The target is a toxin from Actinomycetota, or possibly one domain of it. Its binding site combines strands, one side of a helix and nearby loops, including the N-terminus.

Target sequence: MEILRSAFRHGVADEDIHHALRGALAVDEVGEDPLRYLVLGPDRAGNLLELVVLDRPQGPAVIHAMGMRPKYRSLLPKGW

Starting minibinder, 83 residues: SKEIRQLISFLEEAIKAVEKAYRELSSPEKRRAVAEEELDKGKGLPSSELPQDALASMKRFAGNLKALIFMLKVFLSMAKDMQ

Predicted starting complex, target first:
Amino acid sequence: MEILRSAFRHGVADEDIHHALRGALAVDEVGEDPLRYLVLGPDRAGNLLELVVLDRPQGPAVIHAMGMRPKYRSLLPKGW
Amino acid sequence: SKEIRQLISFLEEAIKAVEKAYRELSSPEKRRAVAEEELDKGKGLPSSELPQDALASMKRFAGNLKALIFMLKVFLSMAKDMQ
Repeated sequence: MEILRSAFRHGVADEDIHHALRGALAVDEVGEDPLRYLVLGPDRAGNLLELVVLDRPQGPAVIHAMGMRPKYRSLLPKGW
Repeated sequence: SKEIRQLISFLEEAIKAVEKAYRELSSPEKRRAVAEEELDKGKGLPSSELPQDALASMKRFAGNLKALIFMLKVFLSMAKDMQ
């Protein structure tokens, strides 16, 4: 799994990015050329992260990771 | 390990199957056929509401399959890192 240098700008650890991907609660297409997806999921402590992941021919790549902004809460399943 | 390679093989086959379903649901011919079937099924149905609802539901479902395909690719990529 490739995680680009830009994904670390907000201090989210590699292990927390992987944890959020494994536990993804929401996935939404947010861009094209290349396709990009917003992925919402918990870090190891249970705090919600927002990730941006590219769907590239050579494989997926995480380009952005930070604490989830409140505006994305409506995308989460009930009980979150 | 053997278990990781088996997972990779399973994920690759799952991706292929879901991609096929996505293509079939995203086909203009398939969407047109569904819309025409909805119009023909219940004589006297409100035509303007049912075709748009069916097309919107198909588009939403196809989008959900596309996202599933993507997350399977992510899981496959993480599984390959463990080899």

The binder initially engaged through helix 4, laying hydrophobic side chains against target Met1, Leu21, Val27, Tyr37 and Pro60. Every structure and binding effect described here was computed, not measured.

## Variant 1

A67M and D81W changed binder Ala67, which touched target Val27, and binder Asp81, which hydrogen-bonded to the backbone of target Met1. The pair ranked worse than the start. The methionine also reached target Tyr37, but the tryptophan found no stable partner, and binder Lys66 lost its salt bridge to target Glu29. The polar losses may have outweighed the added packing.

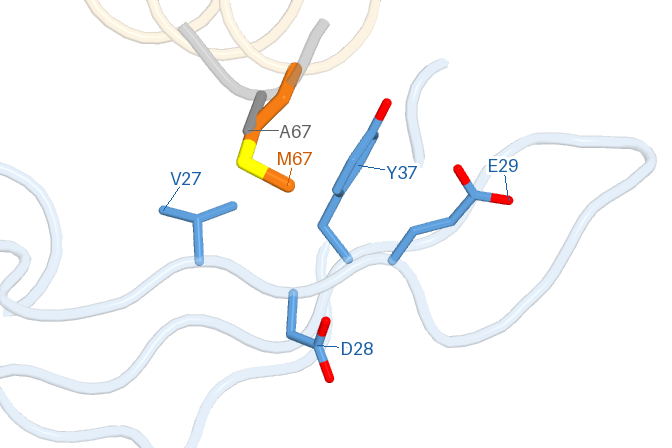
A67M near target Val27, Glu29 and Tyr37, with the old side chain gray, the new one orange and target residues blue. These views use one predicted model apiece and draw its polar contacts as dashes; the text follows the consensus of the predictions, so the two can differ.

## Variant 2

F70Y and F75Y added hydroxyls to binder Phe70, which lay against target Tyr37, Val53, Leu54, Asp55 and Pro60, and binder Phe75, which grazed target Leu21 and Arg22. The calculation strongly disfavored this and could not place the binder reliably. Burying either hydroxyl without a partner may have been costly.

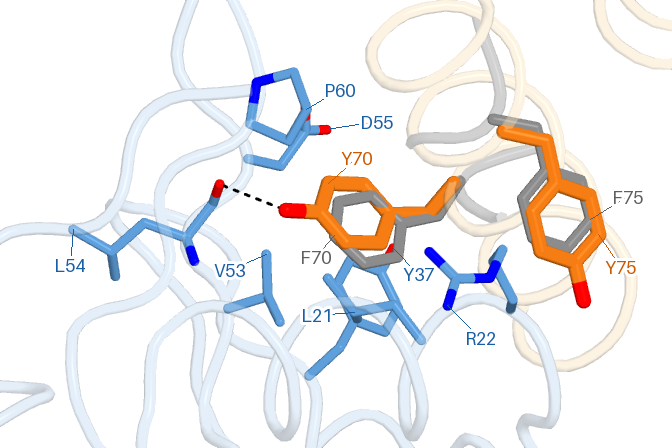
F70Y and F75Y with target Leu21, Arg22, Tyr37 and Val53.

## Variant 3

K66A, M71H, V74I and F75L altered the binder's salt-bridging Lys66, its Met71 on target Val27, its Val74 against target Met1, Leu21 and Pro60, and its peripheral Phe75. The modelled interaction became much weaker. The binder shifted, the salt bridge vanished, the histidine only skimmed the surface, and the isoleucine retained just target Met1. No single substitution could be blamed.

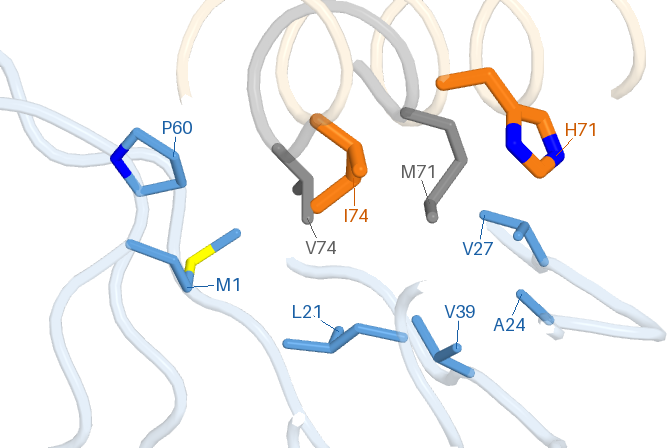
V74I and M71H with target Met1, Leu21, Val27 and Pro60.

## Variant 4

F70L replaced the binder ring spanning target Tyr37, Val53 and their neighbors with a smaller hydrophobe. Predicted binding was essentially unchanged, so the start remained the running best. Leucine kept target Tyr37 and Val53, while binder Met71 reached target Ala24 and binder Lys73 reached target Asp55. The ring was apparently dispensable.

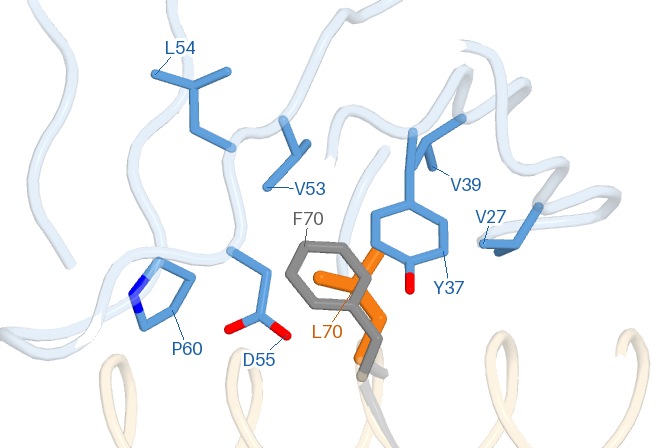
F70L with target Tyr37, Val53, Asp55 and Pro60.

## Variant 5

E37K reversed the charge of binder Glu37, in helix 2, which had no lasting contact with the target. It was predicted to improve binding and became the running best. The lysine also stayed clear, so contacts did not explain the gain; longer-range electrostatics is one possibility.

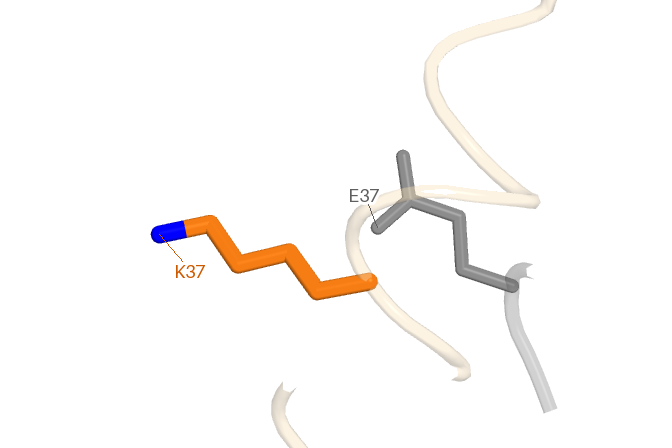
E37K, with the old binder laid onto the new pose and no target residue nearby.

## Variant 6

K66E, A67I, M71D and V74P replaced the binder's lysine paired with target Glu29, its alanine and methionine on target Val27, and its valine beside target Leu21. By the model, this variant was far less likely to bind, and no dependable complex emerged. Charge repulsion, a carboxylate on a hydrophobic surface and a proline within helix 4 were all plausible causes.

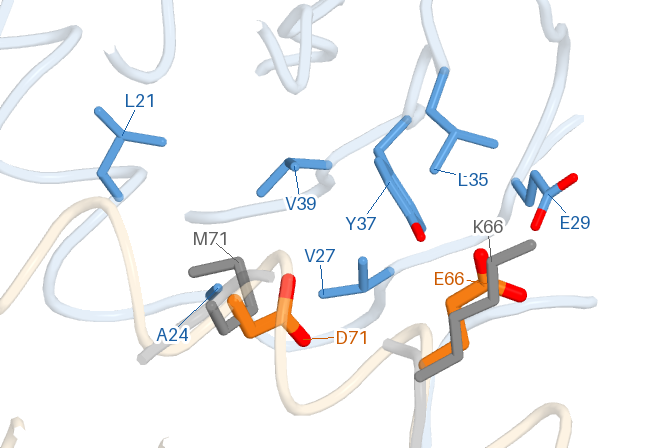
K66E and M71D laid onto the earlier pose, near target Ala24, Val27 and Glu29.

## Variant 7

Y22H, S26T and G42L, all outside the interface, accompanied F70L, where the binder's ring now touched target Val27, Tyr37, Val53 and Asp55. The combination ranked better, and all four were carried forward. Binder Leu70 held target Tyr37 and Val53, while binder Ser57 and Arg60 gained hydrogen bonds to the backbone of target Ala24. Since F70L alone had been neutral, the other substitutions probably contributed, perhaps by adjusting how helix 3 sat.

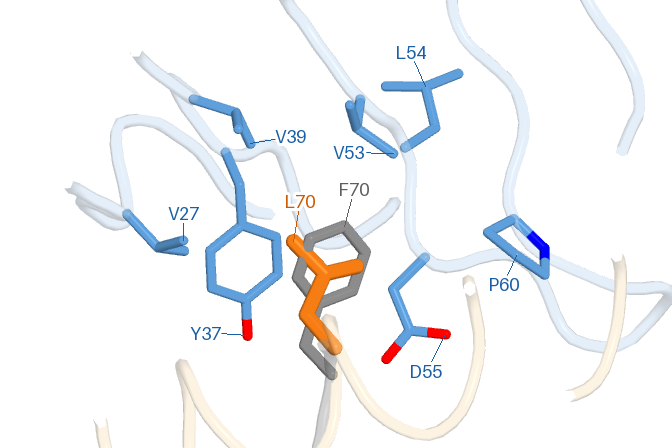
F70L with target Val27, Tyr37, Val53 and Asp55.

## Variant 8

M78I put a branched side chain at binder Met78, which rested on His18, Leu21 and Arg22 of the target helix. The calculation showed no real preference, and methionine stayed. Isoleucine touched target Met1 and His18, apparently an even trade.

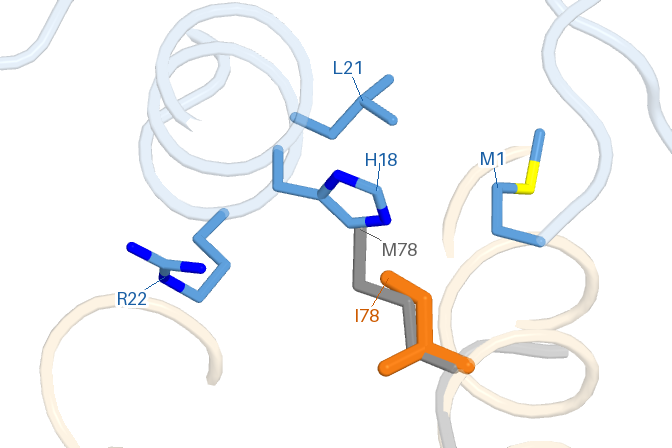
M78I with target Met1, His18, Leu21 and Arg22.

## Variant 9

A54I enlarged binder Ala54, in helix 3, which only brushed target Arg22. This was predicted to impair binding. The isoleucine made no persistent contact, and the hydrogen bonds to target Ala24 disappeared. The extra bulk may have disturbed the seating of helix 3.

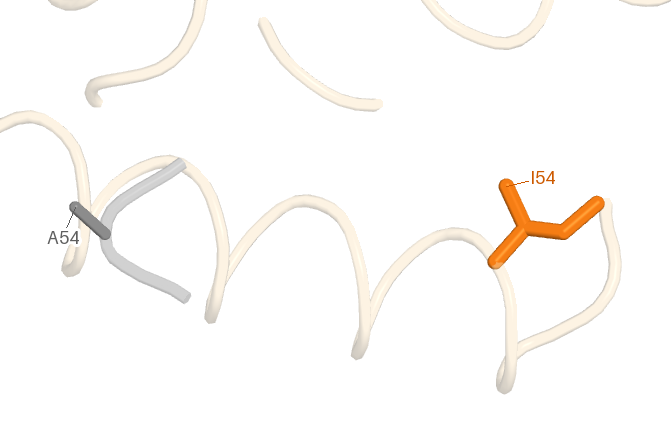
A54I, with the old binder laid onto the new pose and no target residue nearby.

## Variant 10

K73L and M78F changed binder Lys73, which touched target Pro60 and formed a salt bridge with target Asp55, and binder Met78 on the target helix. The variant ranked about level and was not kept. Leucine scarcely reached the target, while phenylalanine preserved the methionine's contacts and added target Met1. A loss and a gain may have cancelled.

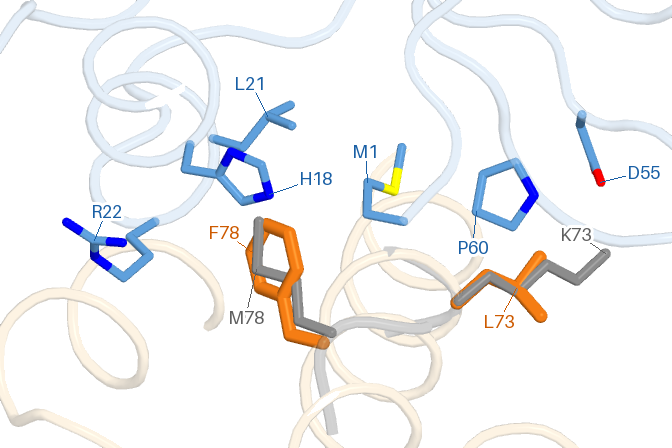
M78F and K73L with target Met1, His18, Arg22 and Asp55.

## Variant 11

S9K and V18L altered binder helix 1, where neither original residue engaged the target. The modelled interaction held steady, as did the running best. Both new side chains remained outside the interface, although binder Ala54 gained a backbone hydrogen bond with target Arg22 and binder Leu70 left target Val53.

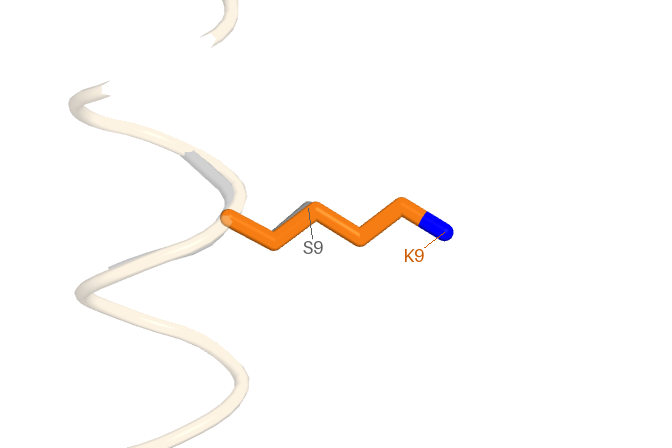
S9K, with no target residue close enough to draw.

## Variant 12

K73I and V74Y replaced the binder's lysine paired with target Asp55 and its valine among target Met1, Leu21 and Pro60. The calculation disfavored them. Tyrosine kept the valine's partners and hydrogen-bonded to target His18, but the salt bridge was gone, and binder Met71 and Ser77 lost packing. The large ring may have propped helix 4 away, though its effect was not isolated.

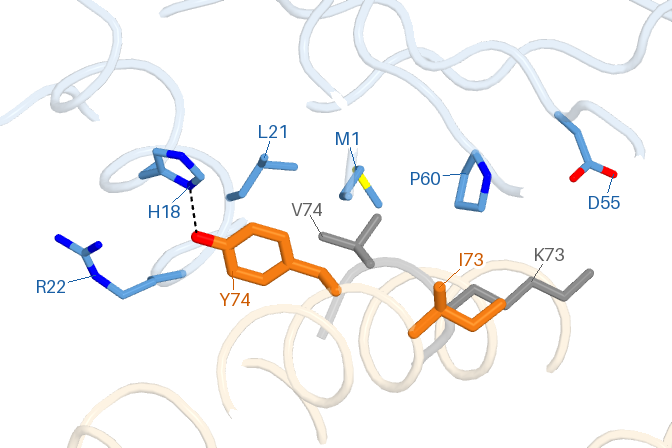
V74Y and K73I with target Met1, His18, Asp55 and Pro60.

## Variant 13

S9K, K30A, K37E and L55I all fell at binder positions lacking stable target contacts. The modelled interaction weakened. None of the new residues engaged, and the hydrogen bonds to target Ala24 were lost. Undoing E37K was a reasonable suspect, given that substitution's earlier effect alone.

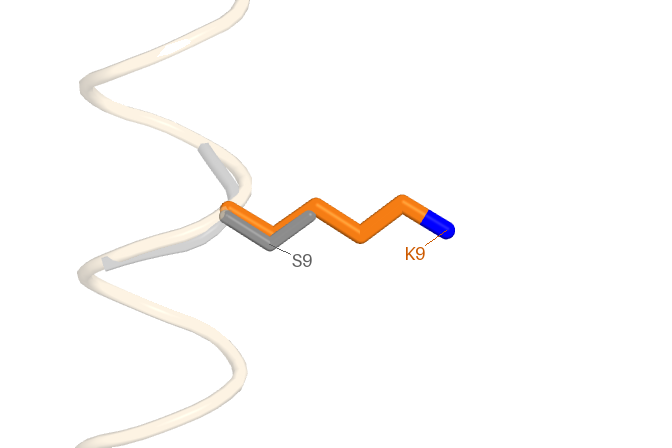
S9K, with no target residue in range.

## Variant 14

F61L, K66S, S77V and D81G changed the binder's Phe61, which lay along target Ala24 through Val27, its Lys66, paired with target Glu29, and its Ser77 and Asp81, both hydrogen-bonded to the backbone of target Met1. The variant ranked far worse, with no trustworthy binding arrangement. Removing anchors across the interface at once was probably too much.

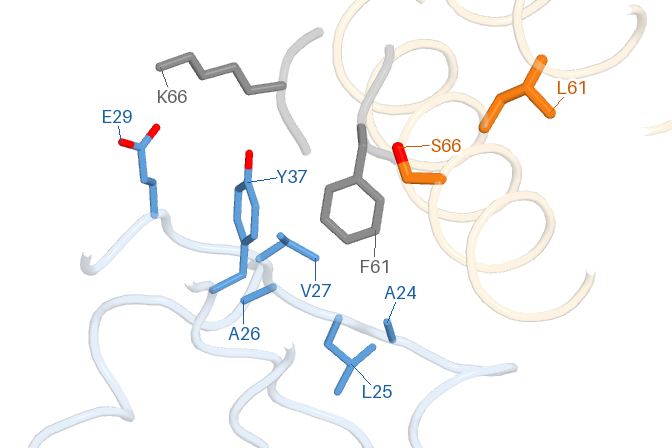
F61L and K66S laid onto the earlier pose, near target Ala24, Val27 and Glu29.

## Variant 15

R60F, F61I, L70F and D81V replaced the binder's hydrogen-bonding partners for target Ala24 and Met1, its ring along the target strand, and its leucine on target Tyr37. Binding became less likely, by the model. Binder Phe60 reached target Pro77, but binder Ile61 kept only target Val27, and the salt bridge to target Asp55 broke. New contacts around target Arg22 apparently could not offset the reduced strand coverage and polar losses.

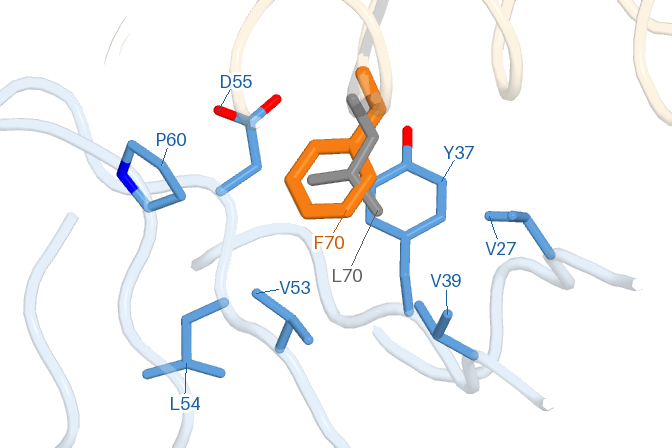
L70F with target Tyr37, Val53 and Asp55.

## Variant 16

A67V and S77R enlarged binder Ala67, against target Val27, and binder Ser77, tucked beside target Met1 and Pro60. They were predicted to impair binding severely, and the binder's placement became uncertain. Crowding at either position was plausible, and arginine would probably forfeit the serine's hydrogen bond.

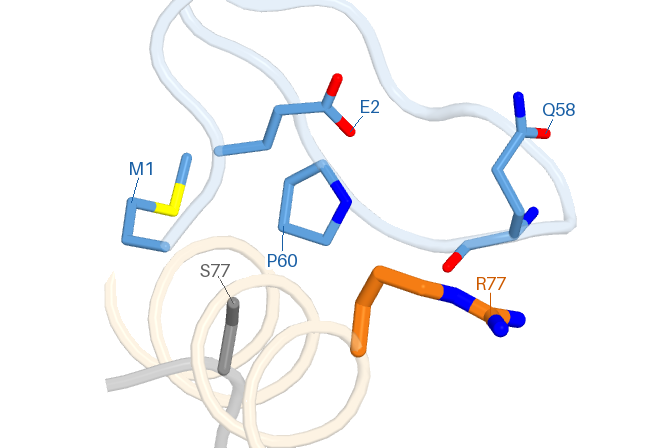
S77R laid onto the earlier pose, near target Met1, Glu2, Gln58 and Pro60.

## Variant 17

A35V and P51V changed binder Ala35 in helix 2 and Pro51 in helix 3, neither in sustained contact with the target. The calculation favored the pair, making this the running best. Neither valine engaged directly, but binder Leu50 settled against target Arg22 and binder Asp53 formed a salt bridge with it. Replacing proline may have reshaped helix 3, though A35V could also have contributed. The hydrogen bonds to target Ala24 disappeared here too, so they were apparently not essential.

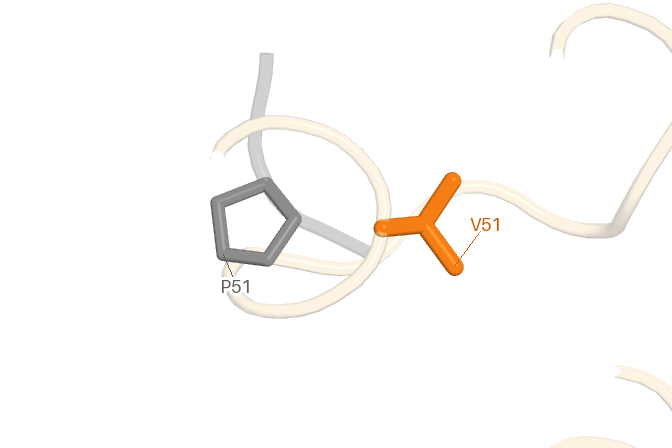
P51V, with the old binder laid onto the new pose and no target residue nearby.

## The final design

Variant 17 was the overall best and ranked far better than the start, with a confidently predicted interface. It carried Y22H, S26T, A35V, E37K, G42L, P51V and F70L.

Final sequence: SKEIRQLISFLEEAIKAVEKAHRELTSPEKRRAVVEKELDKLKGLPSSELVQDALASMKRFAGNLKALILMLKVFLSMAKDMQ

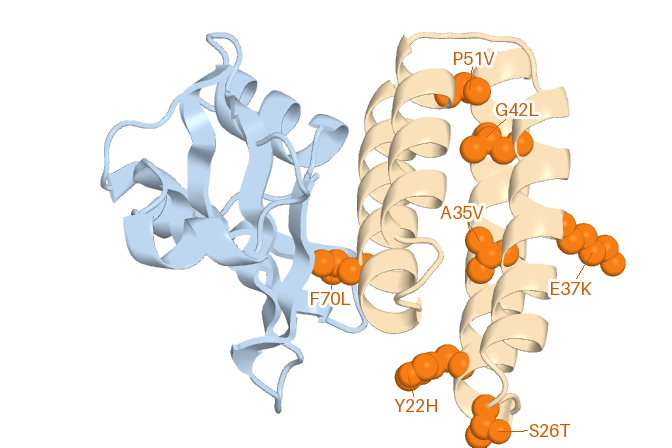
The final complex, with the target pale blue, the binder pale orange and side chains that differ from the start as orange spheres.

The predictions favored a hydrophobic binder face: a broad Phe61 along target Ala24 through Val27, a small Ala67 and flexible Met71 on target Val27, leucine or phenylalanine at 70 against target Tyr37, and a compact Val74 beside target Leu21. Binder position 78 tolerated different hydrophobes against the target helix.

Around that face, the favored design paired binder Lys66, Lys73 and Asp53 with target Glu29, Asp55 and Arg22, respectively, while binder Ser77 and Asp81 hydrogen-bonded to the backbone of target Met1. The calculation disfavored extra bulk at binder position 54 and, in combined substitutions, larger residues at 67, 74 or 77, polar groups on the hydrophobic face, and loss of Phe61, Lys66 or Asp81. Every predicted gain included substitutions outside the interface, so the predictions favored preserving this face while adjusting the scaffold behind it.